# A minibinder against integrase, substitution by substitution

The starting design was a 90-residue minibinder that laid two helices across a patch of helices and loops on its target, an integrase.

Target sequence: MLPKLAQEIRRDHGRAVADLSPQALRDEVARSHDHAAYALKITYLPTLVAWIKADVAWARGLRSNPTADLWIRRSTTPSLTAADLLAPLGR

Starting binder: SVVDELREALQKEAAFIHEQAAVIISATSAESIRLFRELAKLSVAVNFALAKGDKTEEELRKLLEETKKALEEFMEEIERVAEEQRRRGQ

Co-folded model of the target and the binder:
Amino acid sequence: MLPKLAQEIRRDHGRAVADLSPQALRDEVARSHDHAAYALKITYLPTLVAWIKADVAWARGLRSNPTADLWIRRSTTPSLTAADLLAPLGR
Amino acid sequence: SVVDELREALQKEAAFIHEQAAVIISATSAESIRLFRELAKLSVAVNFALAKGDKTEEELRKLLEETKKALEEFMEEIERVAEEQRRRGQ
Repeated sequence: MLPKLAQEIRRDHGRAVADLSPQALRDEVARSHDHAAYALKITYLPTLVAWIKADVAWARGLRSNPTADLWIRRSTTPSLTAADLLAPLGR
Repeated sequence: SVVDELREALQKEAAFIHEQAAVIISATSAESIRLFRELAKLSVAVNFALAKGDKTEEELRKLLEETKKALEEFMEEIERVAEEQRRRGQ
């Protein structure tokens, strides 16, 4: 999953991640995934994928957004809450 | 530039939303929670608009107006709840 996800990010958002080597991009994807899956408990795969793509493609914007972090962590339905936060982005 | 000013204003609004997070941790009104949910969505949208850099002046103005309106509604609800609690606590 993660190597394919890194390939998709390079394909679709290459300019946004142009400063990352192939290994650095894979490392960012892994870090984004570990935080989302294990710290935030986002377990619904389509939402997890969308969250990682958004986070990595735009300067770790989700992972480092303290409002989003607080809102997801207080939720009893983290995957639904994460999807809710992604919806205005046209996903 | 106007675009730079709009970007700075959006950054300030997103920072202000985060400052309200402590209030929502202790929130007791369903409406204040619903309004903060909209603020959280706007905070993410602002993050992306600023990072992507693909928004026109008009799109940034619209996002700023939406964010300010949502904040105003949230702050009004917080004040309403606080006033109600003061009256009931007597």

Binder helix 2 supplied most of the interface. F36, R37 and A40 gathered around target W71, with R37 also forming a salt bridge to target D84. Farther along, V44 and F48 met a hydrophobic surface that included target W58, L62 and L89. Helix 1 rested against target P66, T67 and L70.

All structures here were computed, and every gain, loss or lack of change is likewise an estimate rather than a measurement. Each mutant was compared with its parent, the best binder up to that point.

## Helix 2 and the surface around target W58

A51F enlarged a helix 2 alanine that only grazed target W58. Predicted binding was unchanged, and the parent was kept. The ring lay against target W58 and A59, but binder S43 lost its hydrogen bond to target N65, and binder V44 and F48 lost some packing. The gains and losses may have cancelled.

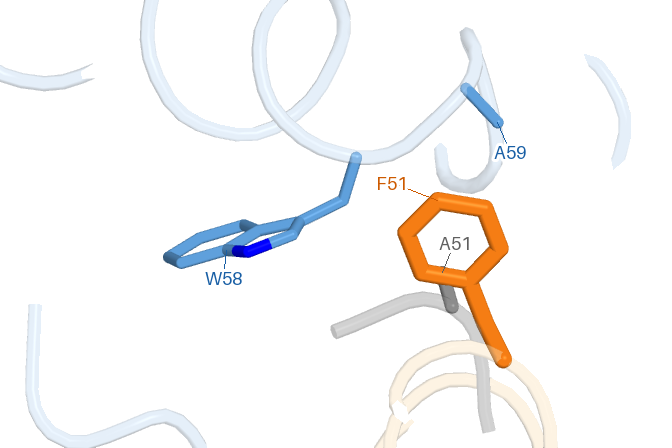
A51F beside target W58 and A59, with the old side chain gray, the new one orange and target residues blue. The close-ups each come from a single predicted structure, whose polar contacts are dashed; the text counts only contacts that most of the models share.

F48A removed a ring that touched target A54, W58, L62 and L89. The predicted effect was negative, so F48 stayed. Alanine reached only W58 and L89, and new contacts elsewhere, with target W71 and R74, apparently could not compensate. A large side chain probably covers this hydrophobic surface better.

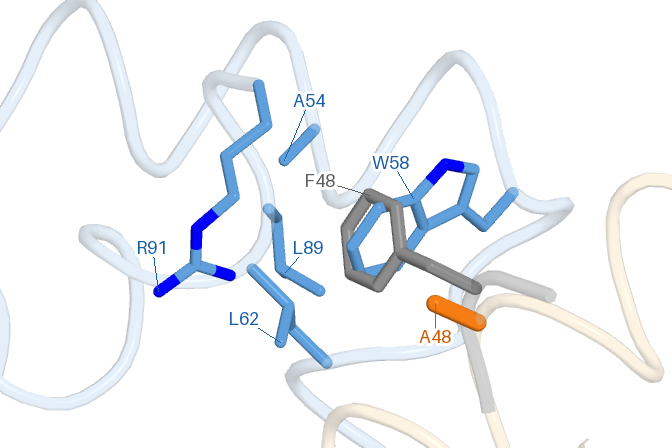
F48A with target A54, W58, L62, L89 and R91.

E38K reversed the charge of a helix 2 residue that had no stable contact with the target. This mutant scored above the parent and replaced it. The lysine made no lasting contact either, so direct interactions do not explain the gain. One possibility is a more favorable charge balance in the region facing target D84.

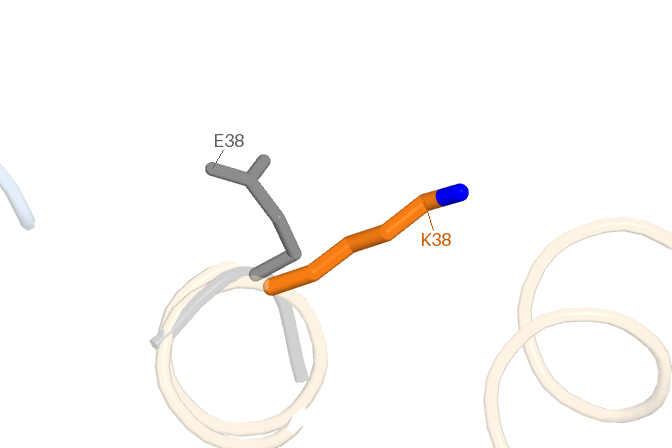
E38K, with no target residue near enough to draw.

## Around target L70, R74 and D84

I24A trimmed a helix 1 residue lying just within reach of target L70 and R74. It was predicted to be harmless, but was not carried forward. Alanine still brushed R74, and the larger side chain had probably contributed little.

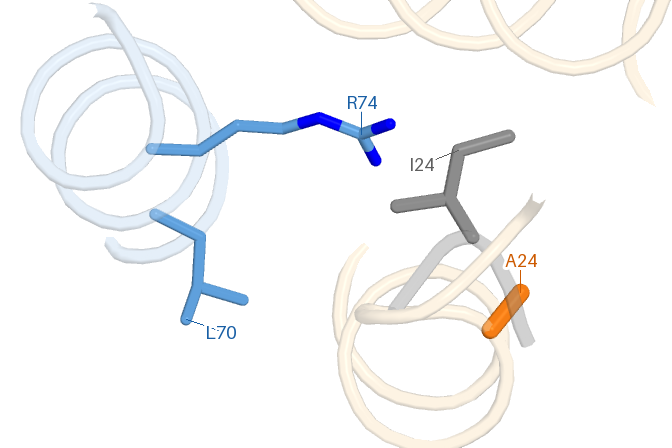
I24A near target L70 and R74.

On helix 2, K41E replaced a lysine that lay against target D84, L85 and P88 and formed a salt bridge with D84. Predicted binding was reduced, and the lysine was retained. Glutamate kept only the L85 contact. Losing the ion pair and placing a negative charge near an aspartate likely accounted for the cost.

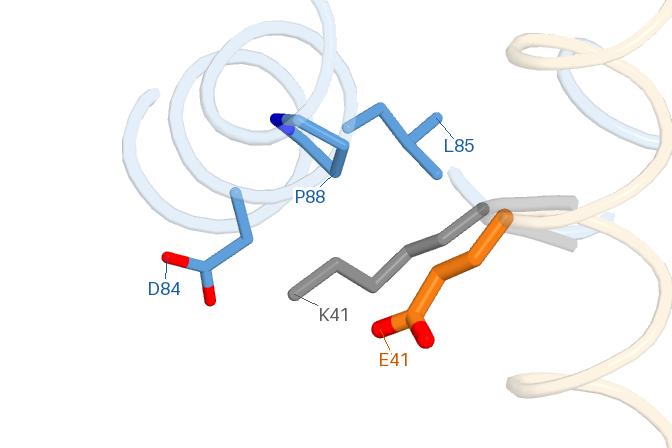
K41E with target D84, L85 and P88.

## Helix 1 and the C-terminal tail

L10Q put a polar side chain in place of a helix 1 leucine that had no consistent target contact. The predicted effect was positive, and L10Q/E38K became the parent. Glutamine did not engage the target itself, but binder E13 gained a hydrogen bond to target T67, and binder I17 now reached target P66 and L70. Binder K41 and F48 lost contact with target L85 and G61, respectively. The benefit may have been indirect, through a reseating of helix 1.

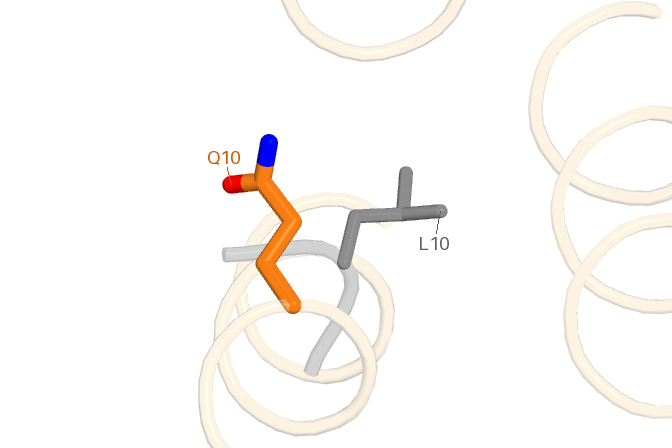
L10Q, with the old binder superposed on the new pose and no target residue close enough to show.

G89S altered a glycine in the binder's tail that made no persistent contact with the target. The mutant scored level with the parent and was set aside. Serine found no partner either, consistent with a position outside the interface.

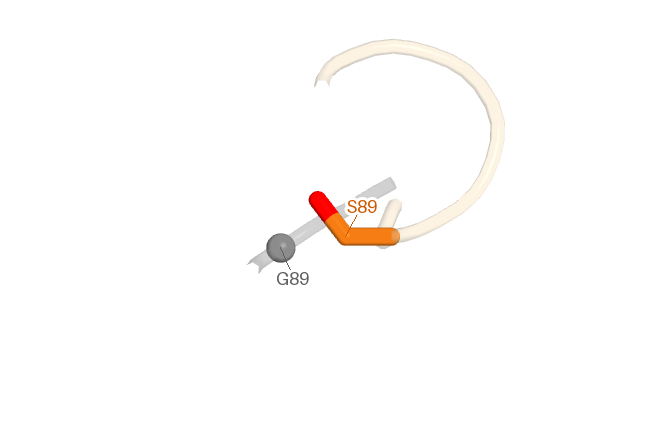
G89S, with no target residue in drawing range.

## The edges near target W58 and L70

K52Q removed the charge from a helix 2 residue that leaned on target W58. Predicted binding was unchanged, and the parent stood. Glutamine formed a hydrogen bond to the W58 backbone, while binder A51 shifted from target W58 to A59, and binder N47 and F48 gained packing. This seems to have been an exchange between comparable arrangements.

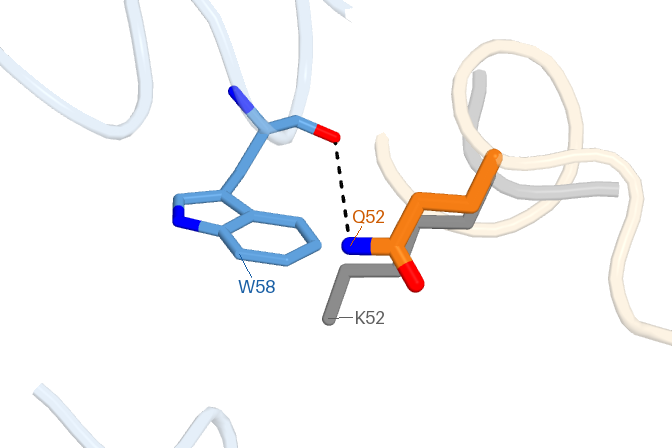
K52Q beside target W58.

I25L reshaped a helix 1 side chain in contact with target L70 and R74. The predicted effect was neutral, so isoleucine remained. Leucine touched the same residues, as might be expected from its similar size and hydrophobicity.

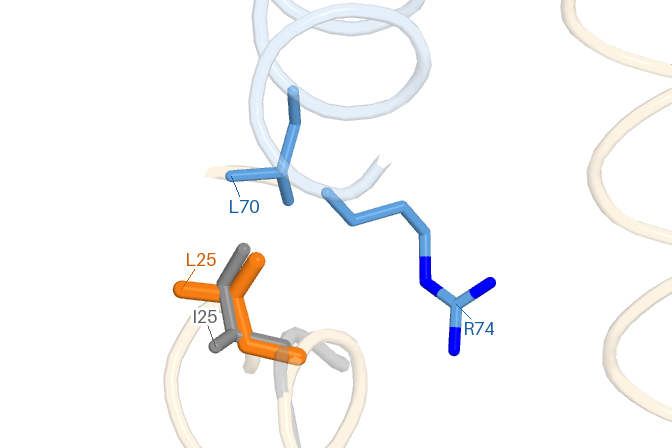
I25L against target L70 and R74.

K52M swapped the lysine on target W58 for a flexible, nonpolar side chain. It scored about the same as the parent and was not adopted. Methionine held no steady contact with the target. Together with K52Q, this suggested that the lysine's contact was dispensable.

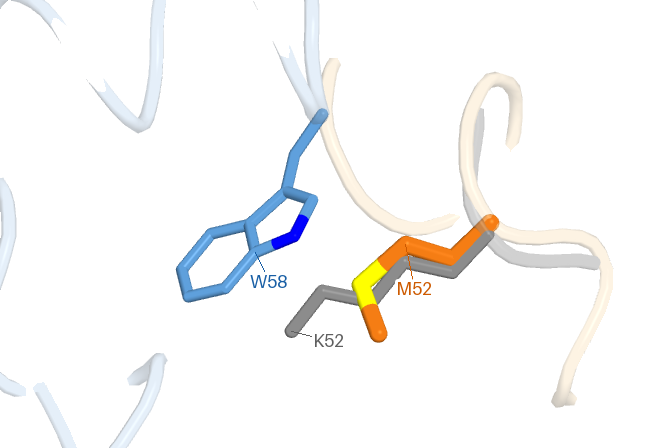
K52M near target W58.

## The middle of helix 2

A45E introduced an acid where alanine had rested on target L89. It was predicted to be harmless, though the parent was kept. Glutamate only skimmed L89, while binder K41 regained contact with target L85. The position may be exposed enough for the charge to remain in water.

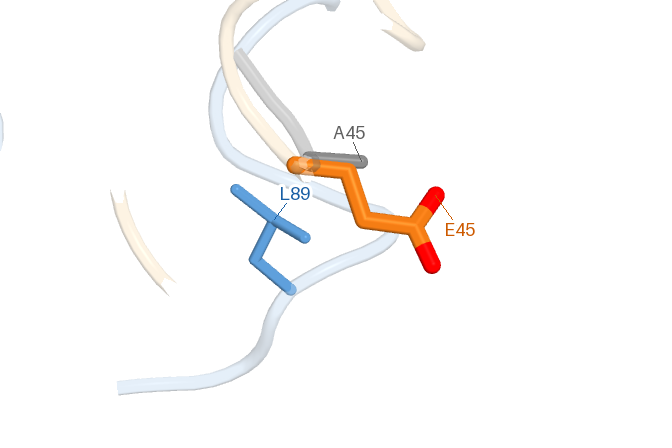
A45E beside target L89.

V44F enlarged the neighboring valine, which sat against target L62 and L85. The mutant scored below the parent and was dropped. The ring kept those contacts and also reached target W51, A68, L86 and L89. Meanwhile, target L89 lost contact with binder K41 and A45 and met F48 instead. The extra bulk probably disturbed the surrounding fit, a reminder that touching more residues need not mean packing better.

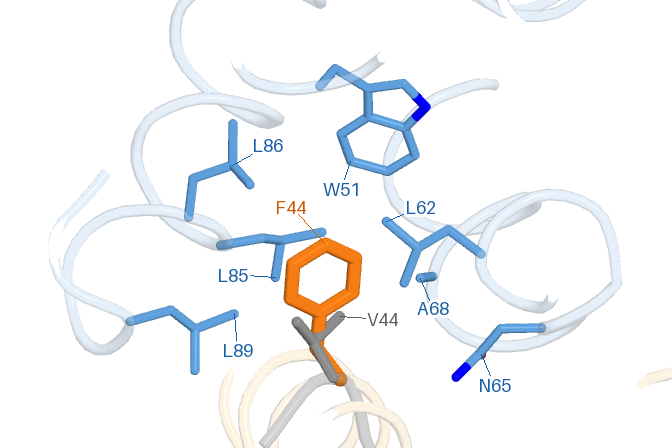
V44F among target W51, L62, N65, A68, L85, L86 and L89.

## The rim near target R74 and the outer surface

I25R placed a positive charge where isoleucine met target L70 and R74. Predicted binding held steady, with no change of parent. Arginine kept the L70 contact but not the one with R74. Its long aliphatic stem may have stood in for isoleucine while its charge stayed solvated.

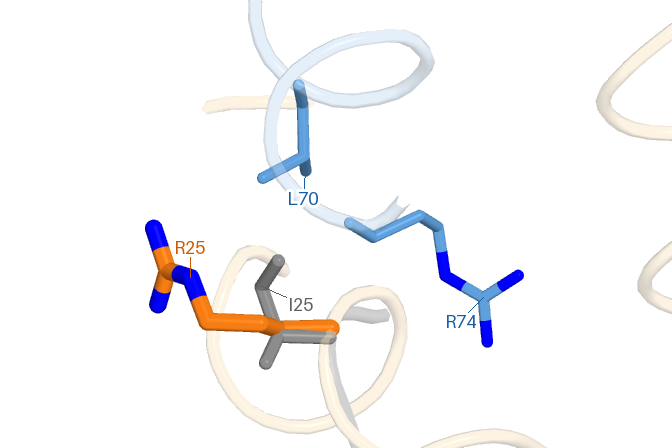
I25R with target L70 and R74.

S32T added a methyl group to a helix 2 serine with no regular partner on the target. The predicted effect was neutral, and serine was kept. Threonine also stayed off the interface, which probably explains the indifference.

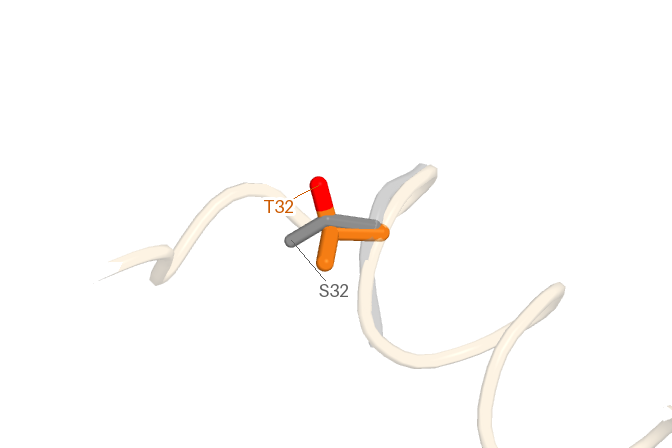
S32T, with no target residue close enough to appear.

I25T made the side chain on target L70 and R74 smaller and more polar. This mutant scored on a par with the parent and was not taken further. Threonine made only glancing contact with either residue. Since leucine, arginine and threonine were all tolerated, close packing here appeared to matter little.

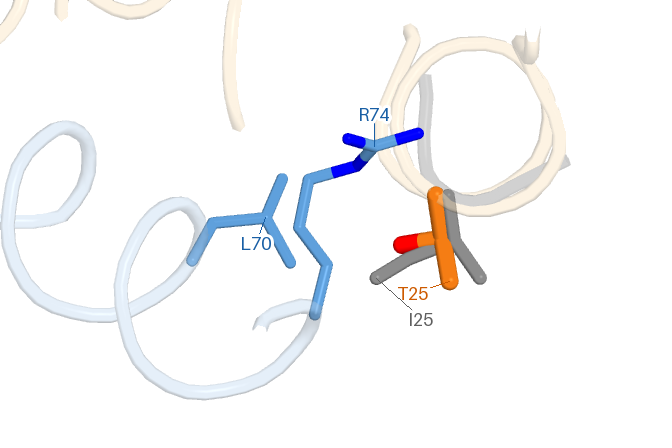
I25T near target L70 and R74.

V3R put a charge near the start of helix 1, where valine had no sustained target contact. Predicted binding was unchanged, and valine stayed. Arginine likewise made no stable contact, presumably lying too far from the target to matter.

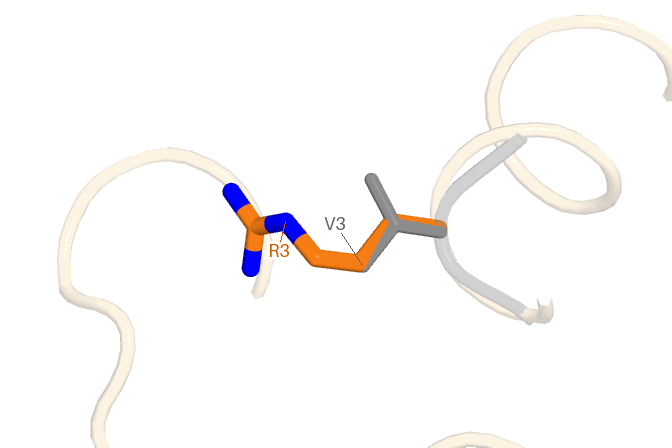
V3R, with no target residue near enough to include.

I33K replaced a helix 2 isoleucine that lay against target W71. The substitution was predicted to be neither helpful nor harmful and was left out. Lysine touched target W71 and R74, and the backbone of binder I24 gained a hydrogen bond to R74. Repulsion between the lysine and that nearby arginine may have offset these additions.

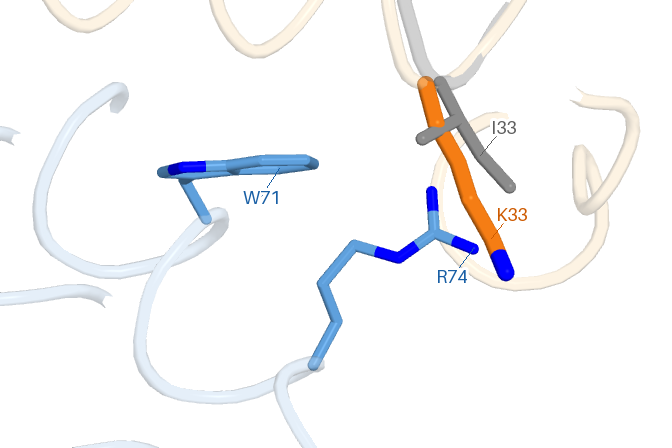
I33K with target W71 and R74.

## What this target wants from a binder

The best design in the series was L10Q/E38K. It scored far above the start, and its interface was predicted with confidence.

Final binder: SVVDELREAQQKEAAFIHEQAAVIISATSAESIRLFRKLAKLSVAVNFALAKGDKTEEELRKLLEETKKALEEFMEEIERVAEEQRRRGQ

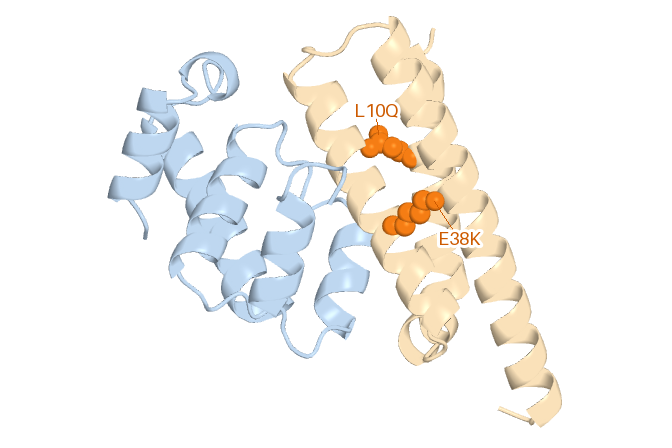
The final complex, with the target pale blue, the binder pale orange and the L10Q/E38K side chains as orange spheres.

The predictions favor a helix 2 matched to the target in both size and charge. They prefer a large hydrophobic ring at binder position 48 against target A54, W58 and L62, a compact hydrophobic residue at 44 against target L62 and L85, and a positive residue at 41 beside target D84. Alanine at 48, phenylalanine at 44 and glutamate at 41 were each predicted to be harmful and are the choices to avoid.

In the final model, binder F36, R37 and A40 also covered target W71, binder S43 and N47 formed hydrogen bonds with target N65, and binder E13 and I17 met target T67. These positions were never varied, so their importance is inferred from the structure alone.

At binder positions 24, 25, 33, 45, 51 and 52, the substitutions tried made little predicted difference, even when they added contacts. Both gains came from positions with no stable target contact, where the predictions favor glutamine over leucine at 10 and lysine over glutamate at 38.